# Minibinder design against a Larkinella LytTR-type domain

A cysteine lying just past the end of a strand, with an arginine next to it, marked the site on this target, an HTH LytTR-type domain-containing protein from Larkinella. Every structure and outcome described here was predicted by computation, and none was measured.

Target sequence: MESTLVTHLSGWGNYTRIHYADGKEKVVCRTLKRALAKTPFSHFIRIHRKTAVNPFFVARIRWPANAQAGSARCIIKGSASPGGQSLTVSRRRIALVRRQFDQYHHVADGHS

Starting minibinder, 87 residues: QIYDIEMIFDLSEPGGSSELYVKTEDGTIKYTLTNLSPKQMKSLMKEHDKLLGGDEFDEDKALKFLKFVLKVAKTLSPKNFKVENLN

A model of the two together, with the target as the first chain:
């Protein structure tokens, strides 16, 4: 319930910044790793060393044409930016992130 | 007895705010501090990192942190400090 309005998380040392769809931000006193280990953020997908996204707020992911074409871009829905927010998927995580989105979307297609 | 504690800061509004959730065997107590100065916000974050930055929960350190939060709360106007029992 609390994470349903959260678009993404940003790691910041021992803290995690919580980004809301309406542009609000909060800081929880947990590392990004620890925040992702428990509800309500355990279903978030880590796309970068310091970034995890709520898959329900991902509009699309722009995948590189090939492994050498660059990093992927994760496009987030939100009221803070009319065109959405673009977040970088680190190159080394692209394969894992692709698999995680496939597995998650299969569960999400159950029309929750 | 306290078995978990969680601190959340809201940076979205003028005058910072924070919420402290203290989980006890009798339920969760929520402490809300509002209209915090930037200096007060930083001191709360620093003290949390000092006392609660480790991997394992330590009740004595959590109690020390709660005492620090209540010390900050005493400097606030009564309207800027709220205590709620969450069952």
């Amino acid at each position: 319930m609390e994470s349903t309005l959260v678009t993404h998380l940003s790691g910041w040392g021992n803290y995690t910044r919580i980004h809301y769809a309406d542009g609000k931000e909060k800081v929880v006193c947990r590392t990004l790793k620890r925040a992702l280990a428990k509800t309500p953020f355990s279903h978030f997908i880590r796309i970068h060393r310091k970034t995890a996204v709520n898959p329900f707020f991902v509009a699309r992911i722009r995948w590189p044409a090939n492994a050498q074409a660059g990093s992927a871009r994760c496009i987030i829905k939100g009221s803070a930016s009319p065109g959405g927010q673009s977040l970088t998927v680190s190159r080394r995580r692209i394969a894992l992130v692709r698999r995680q989105f496939d597995q998650y979307h299969h569960v999400a297609d159950g029309h929750s | 007895q306290i078995y978990d504690i969680e601190m959340i800061f809201d940076l979205s509004e003028p005058g910072g705010s924070s919420e402290l959730y203290v989980k006890t065997e009798d339920g969760t107590i929520k402490y809300t501090l509002t209209n915090l100065s930037p200096k007060q916000m930083k001191s709360l974050m620093k003290e949390h990192d000092k006392l609660l930055g480790g991997d394992e929960f330590d009740e004595d350190k959590a109690l020390k942190f709660l005492k620090f939060v209540l010390k900050v709360a005493k400097t606030l106007s009564p309207k800027n400090f709220k205590v709620e029992n969450l069952n």

In the starting model, the binder's first strand ran alongside the target, forming backbone hydrogen bonds to its Val27 and Cys29 and salt bridges to its Arg30. The binder's first helix lay against target Trp12, Tyr15 and Cys29. Each trial altered the incumbent, meaning the best design so far, and was compared with it. All substitutions were in the binder.

Trial 1. Changing Ile8 to Met left the modelled interface about as good as before. In the first strand, Ile8 had rested against target Lys26 and Val28, and the longer methionine kept both while also reaching target Met1. The extra contact brought no evident benefit, and Ile8 stayed.

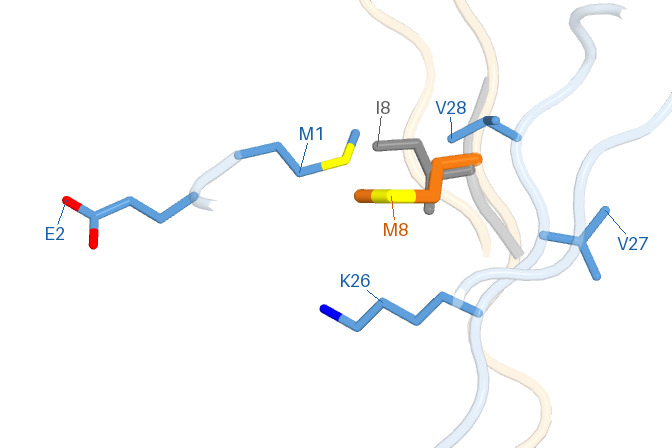
Ile8 to Met near target Met1, Lys26 and Val28, with the old side chain gray, the new one orange and target residues blue. Throughout, dashed lines are the polar contacts of just the one model drawn; the text goes by what most predictions agree on, which may be fewer bonds.

Trial 2. The calculation was essentially indifferent to Asp4 to Ser. This first-strand aspartate had formed a salt bridge with target Arg30, whereas the short, neutral serine made no lasting contact. Binder Glu6 also lost touch with target Val28, and binder Met7 with target Cys29. The contacts did not explain why these losses cost so little. Asp4 was retained.

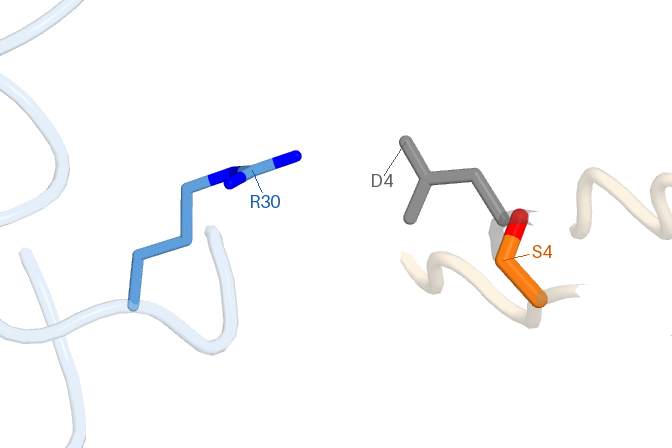
Asp4 to Ser, shown with target Arg30.

Trial 3. With Phe9 to Met, the modelled interface improved greatly. Both residues hydrogen-bonded through the strand backbone to target Val27 and touched target Cys29, so the visible differences lay elsewhere. Binder Leu11 gained contact with target Trp12, and binder Asp49 with target Tyr15, while binder Leu11 and Ser12 gave up hydrogen bonds to the backbone of target Glu25. A flexible chain in place of a rigid ring may have let the surfaces settle together. This design became the incumbent.

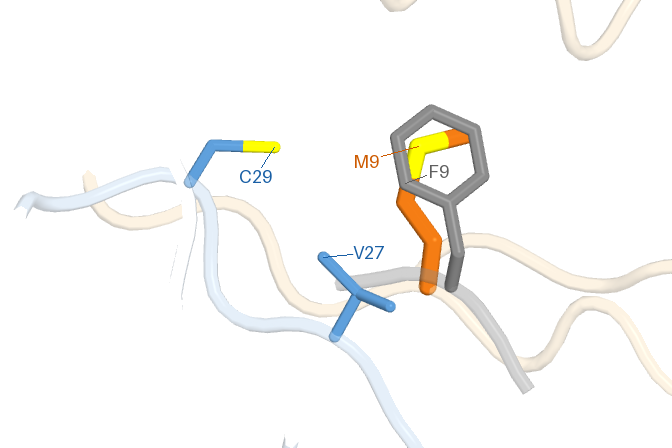
Phe9 to Met beside target Val27 and Cys29.

Trial 4. Asp4 to Ser together with Glu6 to Leu produced no appreciable change in the modelled interaction. Serine gave up the aspartate's salt bridges to target Arg30 and Lys38. Leucine, further along the strand, lost the glutamate's bridge to Arg30 but still lay against that residue and target Val28. The salt bridges therefore seemed dispensable, at least with a nonpolar residue at position 6. Neither substitution was kept.

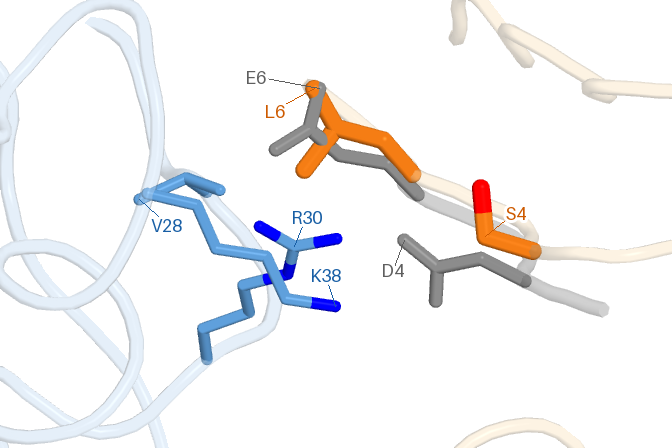
Asp4 to Ser and Glu6 to Leu, with target Val28, Arg30 and Lys38.

Trial 5. Met7 to Ala made the modelled interaction much weaker. Alanine preserved the strand's backbone hydrogen bond to target Cys29 and still touched that residue, although binder Leu11 lost target Trp12. A methyl group fills far less space than methionine, so the longer side chain had probably supported the packing around the cysteine. Met7 remained.

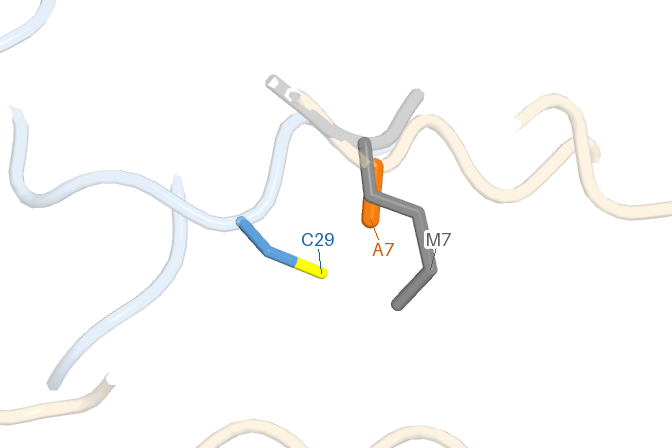
Met7 to Ala next to target Cys29.

Trial 6. Tyr21 to Trp was neither favored nor disfavored by the calculation. From the binder's second strand, either ring only grazed target Met1, suggesting that the added bulk had little to press against. The incumbent stood.

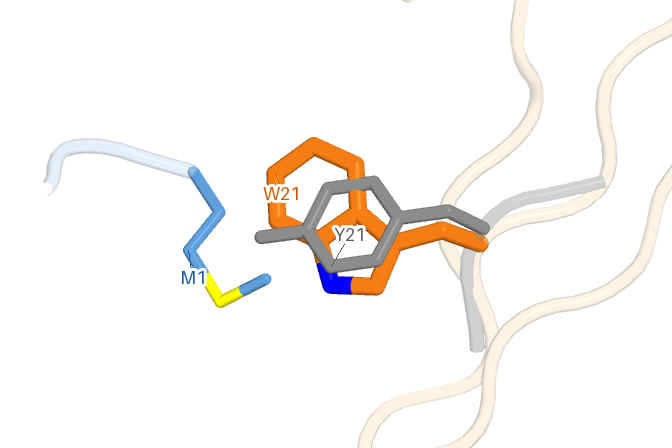
Tyr21 to Trp, shown with target Met1.

Trial 7. When Met9 to Tyr was combined with Leu11 to Trp, the modelled interface deteriorated sharply. Met9 had contacted target Val27 and Cys29, and Leu11, in the loop after the strand, had touched target Trp12 and Val27. The variant could not be placed reliably on the target. Two large rings may have crowded this patch, but their effects could not be separated, and both were dropped.

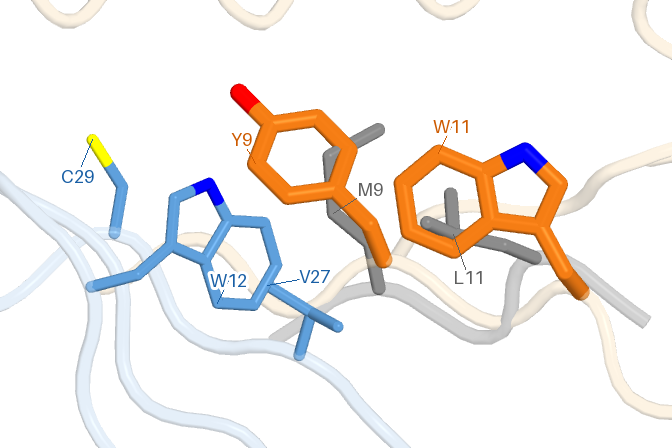
Met9 to Tyr and Leu11 to Trp, with target Trp12, Val27 and Cys29.

Trial 8. The calculation strongly disfavored Met7 to Asp. Methionine had supplied both a backbone bond and nonpolar contact to target Cys29, while the aspartate variant had no dependable binding arrangement. Aspartate is short, costly to bury and poorly suited to strands. Read alongside the alanine result, this suggested a need for nonpolar bulk, and Met7 was kept.

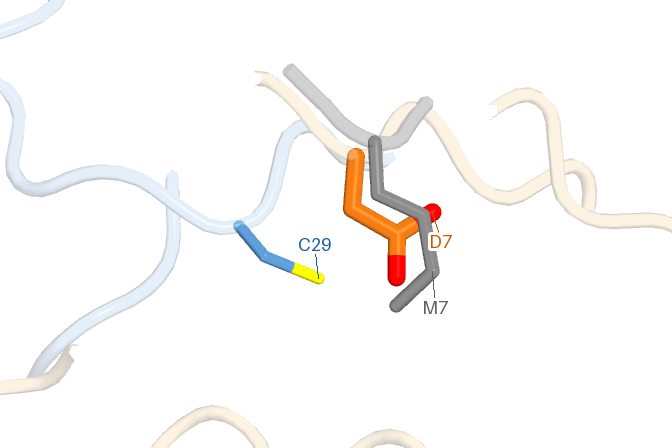
Met7 to Asp beside target Cys29.

Trial 9. Pairing Asp4 to Ser with Asp10 to His gave a far weaker modelled interaction. Asp4 had bridged to target Arg30 and Lys38, and Asp10, at the strand's end, had lain against target Lys26. The variant's position was too uncertain to assign contacts. Since Ser4 had been tolerated twice, suspicion fell on His10, which removed a negative charge beside a lysine, though it was not tested alone. The pair was discarded.

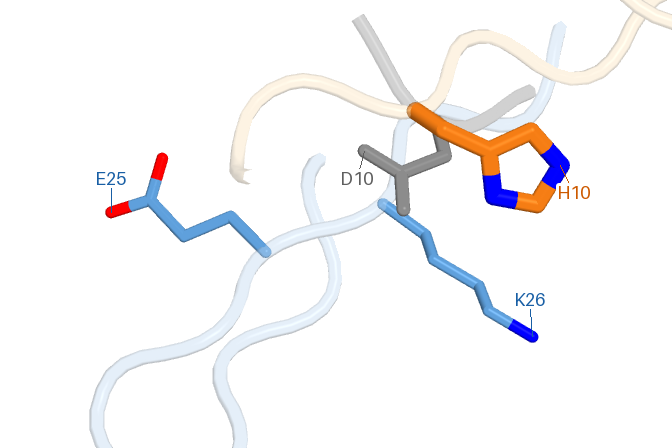
Asp10 to His near target Glu25 and Lys26.

Trial 10. Met45 to Trp with Asp55 to Thr was heavily disfavored by the calculation. Met45, in the first helix, had leaned on target Tyr15, whereas Asp55, in a loop, had only brushed target Arg34. No trustworthy complex emerged. Tryptophan might have been too bulky beside the tyrosine, but the lost charge near the arginine could also have mattered. The incumbent was unchanged.

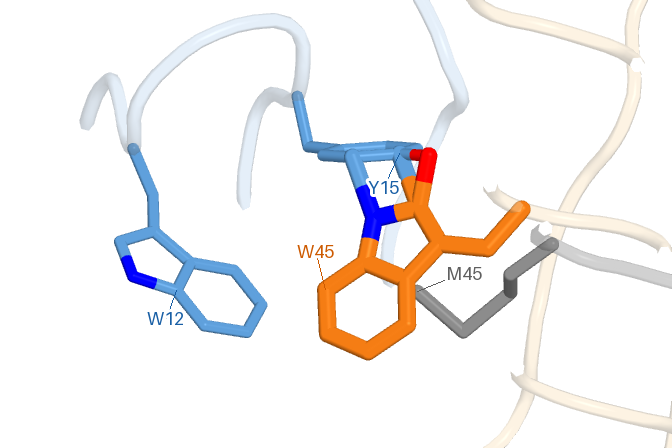
Met45 to Trp, with target Trp12 and Tyr15.

Trial 11. After Ile8 to Met and Met9 to Trp, the modelled interface deteriorated badly. Position 8 kept its contacts with target Met1, Lys26 and Val28. Trp9 held the backbone bond to target Val27 but lost Cys29. Binder Leu11 also parted from target Trp12, and binder Met45 and Asp49 from target Tyr15. Met8 had been harmless earlier, so the likelier cause was the large indole ring pushing the surfaces apart. Neither was adopted.

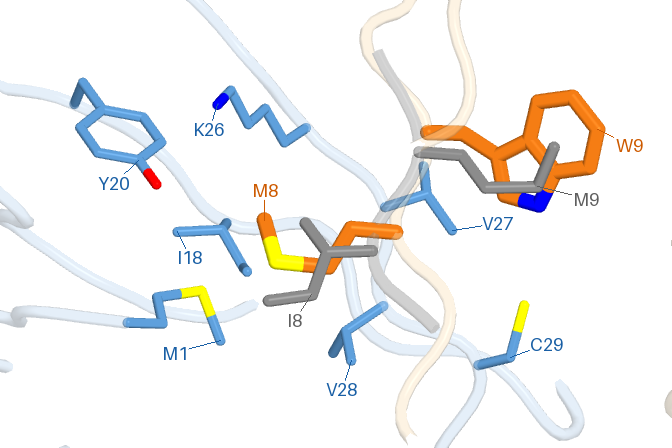
Ile8 to Met and Met9 to Trp among target Met1, Lys26, Val27, Val28 and Cys29.

Trial 12. The modelled interaction became much weaker with Asp4 to Arg. The aspartate had paired with target Arg30 and Lys38, and the variant found no convincing placement. Because neutral serine had been accepted here, repulsion from those two positive side chains was a better explanation than the missing salt bridges. Asp4 stayed.

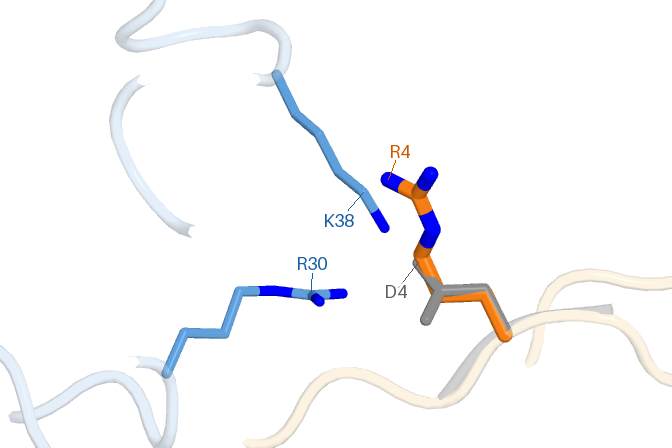
Asp4 to Arg near target Arg30 and Lys38, with the variant laid onto the earlier design's pose.

Trial 13. Ile8 to Val plus Leu11 to Phe improved the modelled interface. Valine, smaller but still well suited to a strand, retained target Met1, Lys26 and Val28. Phenylalanine kept the leucine's contact with target Val27 but not the one with Trp12. The contacts offered no clear reason for the gain, and neither substitution could be credited separately. Both entered the new incumbent.

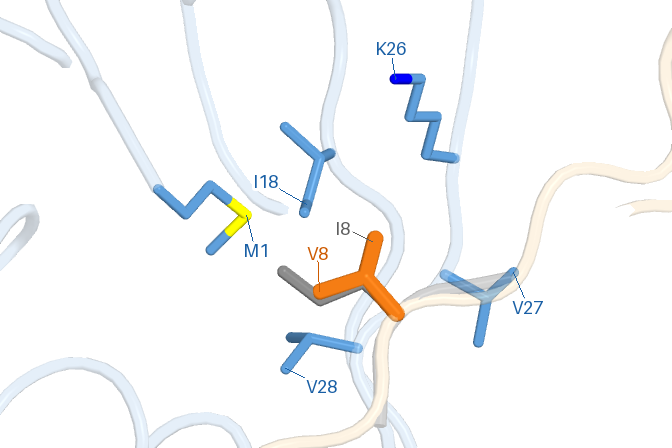
Ile8 to Val, with target Met1, Lys26, Val27 and Val28.

Trial 14. For Met9 to Leu, the modelled interaction held roughly level. In this incumbent, Met9 showed only its backbone bond to target Val27. Leucine kept the bond and added contact with target Cys29. Another medium-sized aliphatic side chain apparently fitted about equally well, and Met9 was left in place.

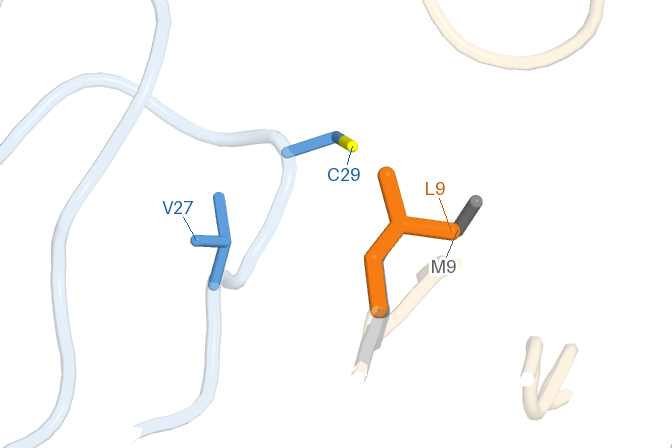
Met9 to Leu beside target Val27 and Cys29.

Trial 15. Ile5 to Tyr and Met45 to Ala together caused a large deterioration of the modelled interface. Ile5, in the first strand, had scarcely reached target Arg30, while Met45 had rested on target Tyr15 and Cys29. The calculation could not settle on a complex. Shortening Met45 plausibly left a gap, though the tyrosine might instead have disturbed the strand. Both were set aside.

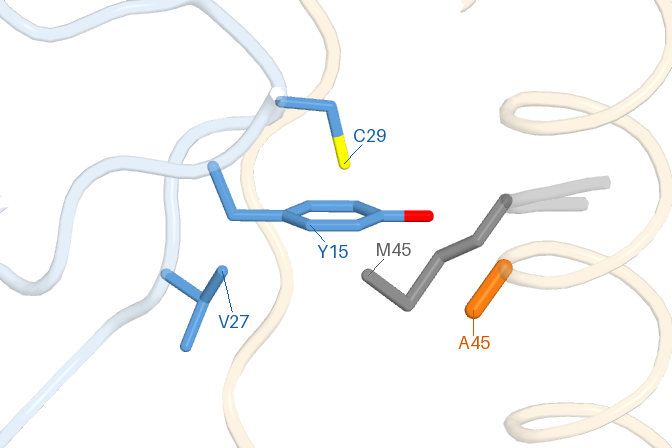
Met45 to Ala, with target Tyr15, Val27 and Cys29.

Trial 16. The combination of Val8 to Ile and Met9 to Phe, both starting residues, was strongly disfavored. Isoleucine touched target Met1, Lys26 and Val28 as valine had. Phenylalanine kept the backbone bond to target Val27 and added contact with Cys29, so lost contacts were not the explanation. The result agreed with earlier signs that a ring fitted poorly at position 9, although Ile8 may have contributed. Val8 and Met9 remained.

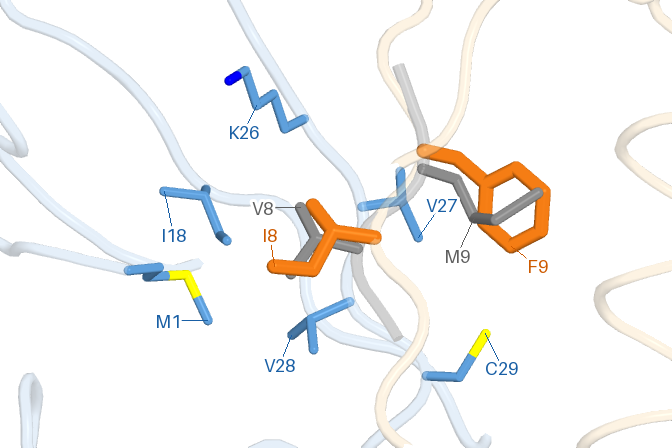
Val8 to Ile and Met9 to Phe among target Met1, Lys26, Val27, Val28 and Cys29.

Trial 17. Glu6 to Met made the modelled interaction stronger. Methionine gave up the salt bridge to target Arg30 but still lay against it and Val28, and extended to target Met1 and Pro40. Binder Asp4 gained packing against target Lys38, while binder Val8 lost target Met1. The long nonpolar chain probably covered a patch that neither glutamate nor the leucine tried alongside Ser4 had spanned. Met6 was carried forward.

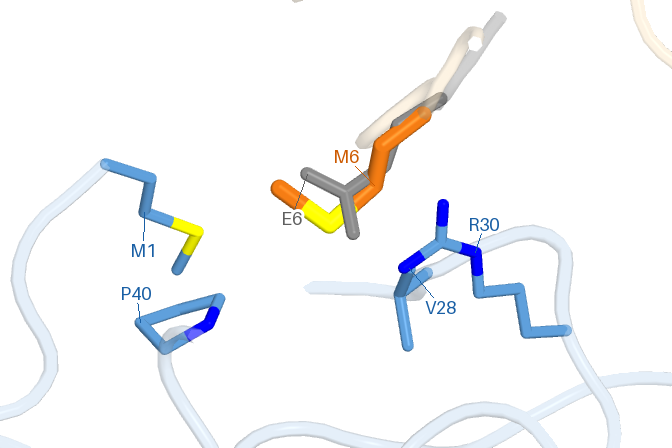
Glu6 to Met, with target Met1, Val28, Arg30 and Pro40.

The design from trial 17 was the best overall. It carried Glu6 to Met, Ile8 to Val, Phe9 to Met and Leu11 to Phe, and its confidently modelled interface was greatly improved over the start.

Final sequence: QIYDIMMVMDFSEPGGSSELYVKTEDGTIKYTLTNLSPKQMKSLMKEHDKLLGGDEFDEDKALKFLKFVLKVAKTLSPKNFKVENLN

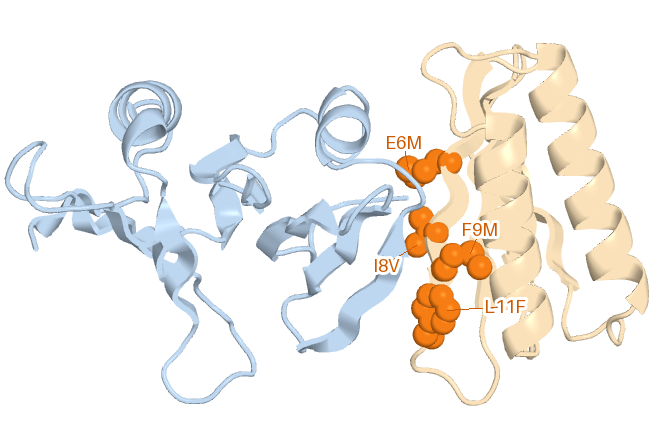
The final complex, with the target pale blue, the binder pale orange and side chains that differ from the start as orange spheres.

The predictions favored a binder strand paired through the backbone of positions 7 and 9 with target Cys29 and Val27. Position 7 did best with methionine, and poorly with alanine or aspartate. Position 9 suited methionine or leucine, while every trial that introduced an aromatic ring there fared much worse. Position 6 benefited from a long nonpolar chain reaching target Met1, Val28, Arg30 and Pro40. Val8 and Phe11, covering target Lys26 to Val28, were favored as a pair.

Around this core, the predictions supported an acidic or small neutral residue at position 4, and disfavored arginine there, facing target Arg30 and Lys38. They also leaned toward keeping binder Asp10 beside target Lys26 and binder Met45 against target Tyr15 and Cys29, although those two were only ever replaced in combination with other substitutions.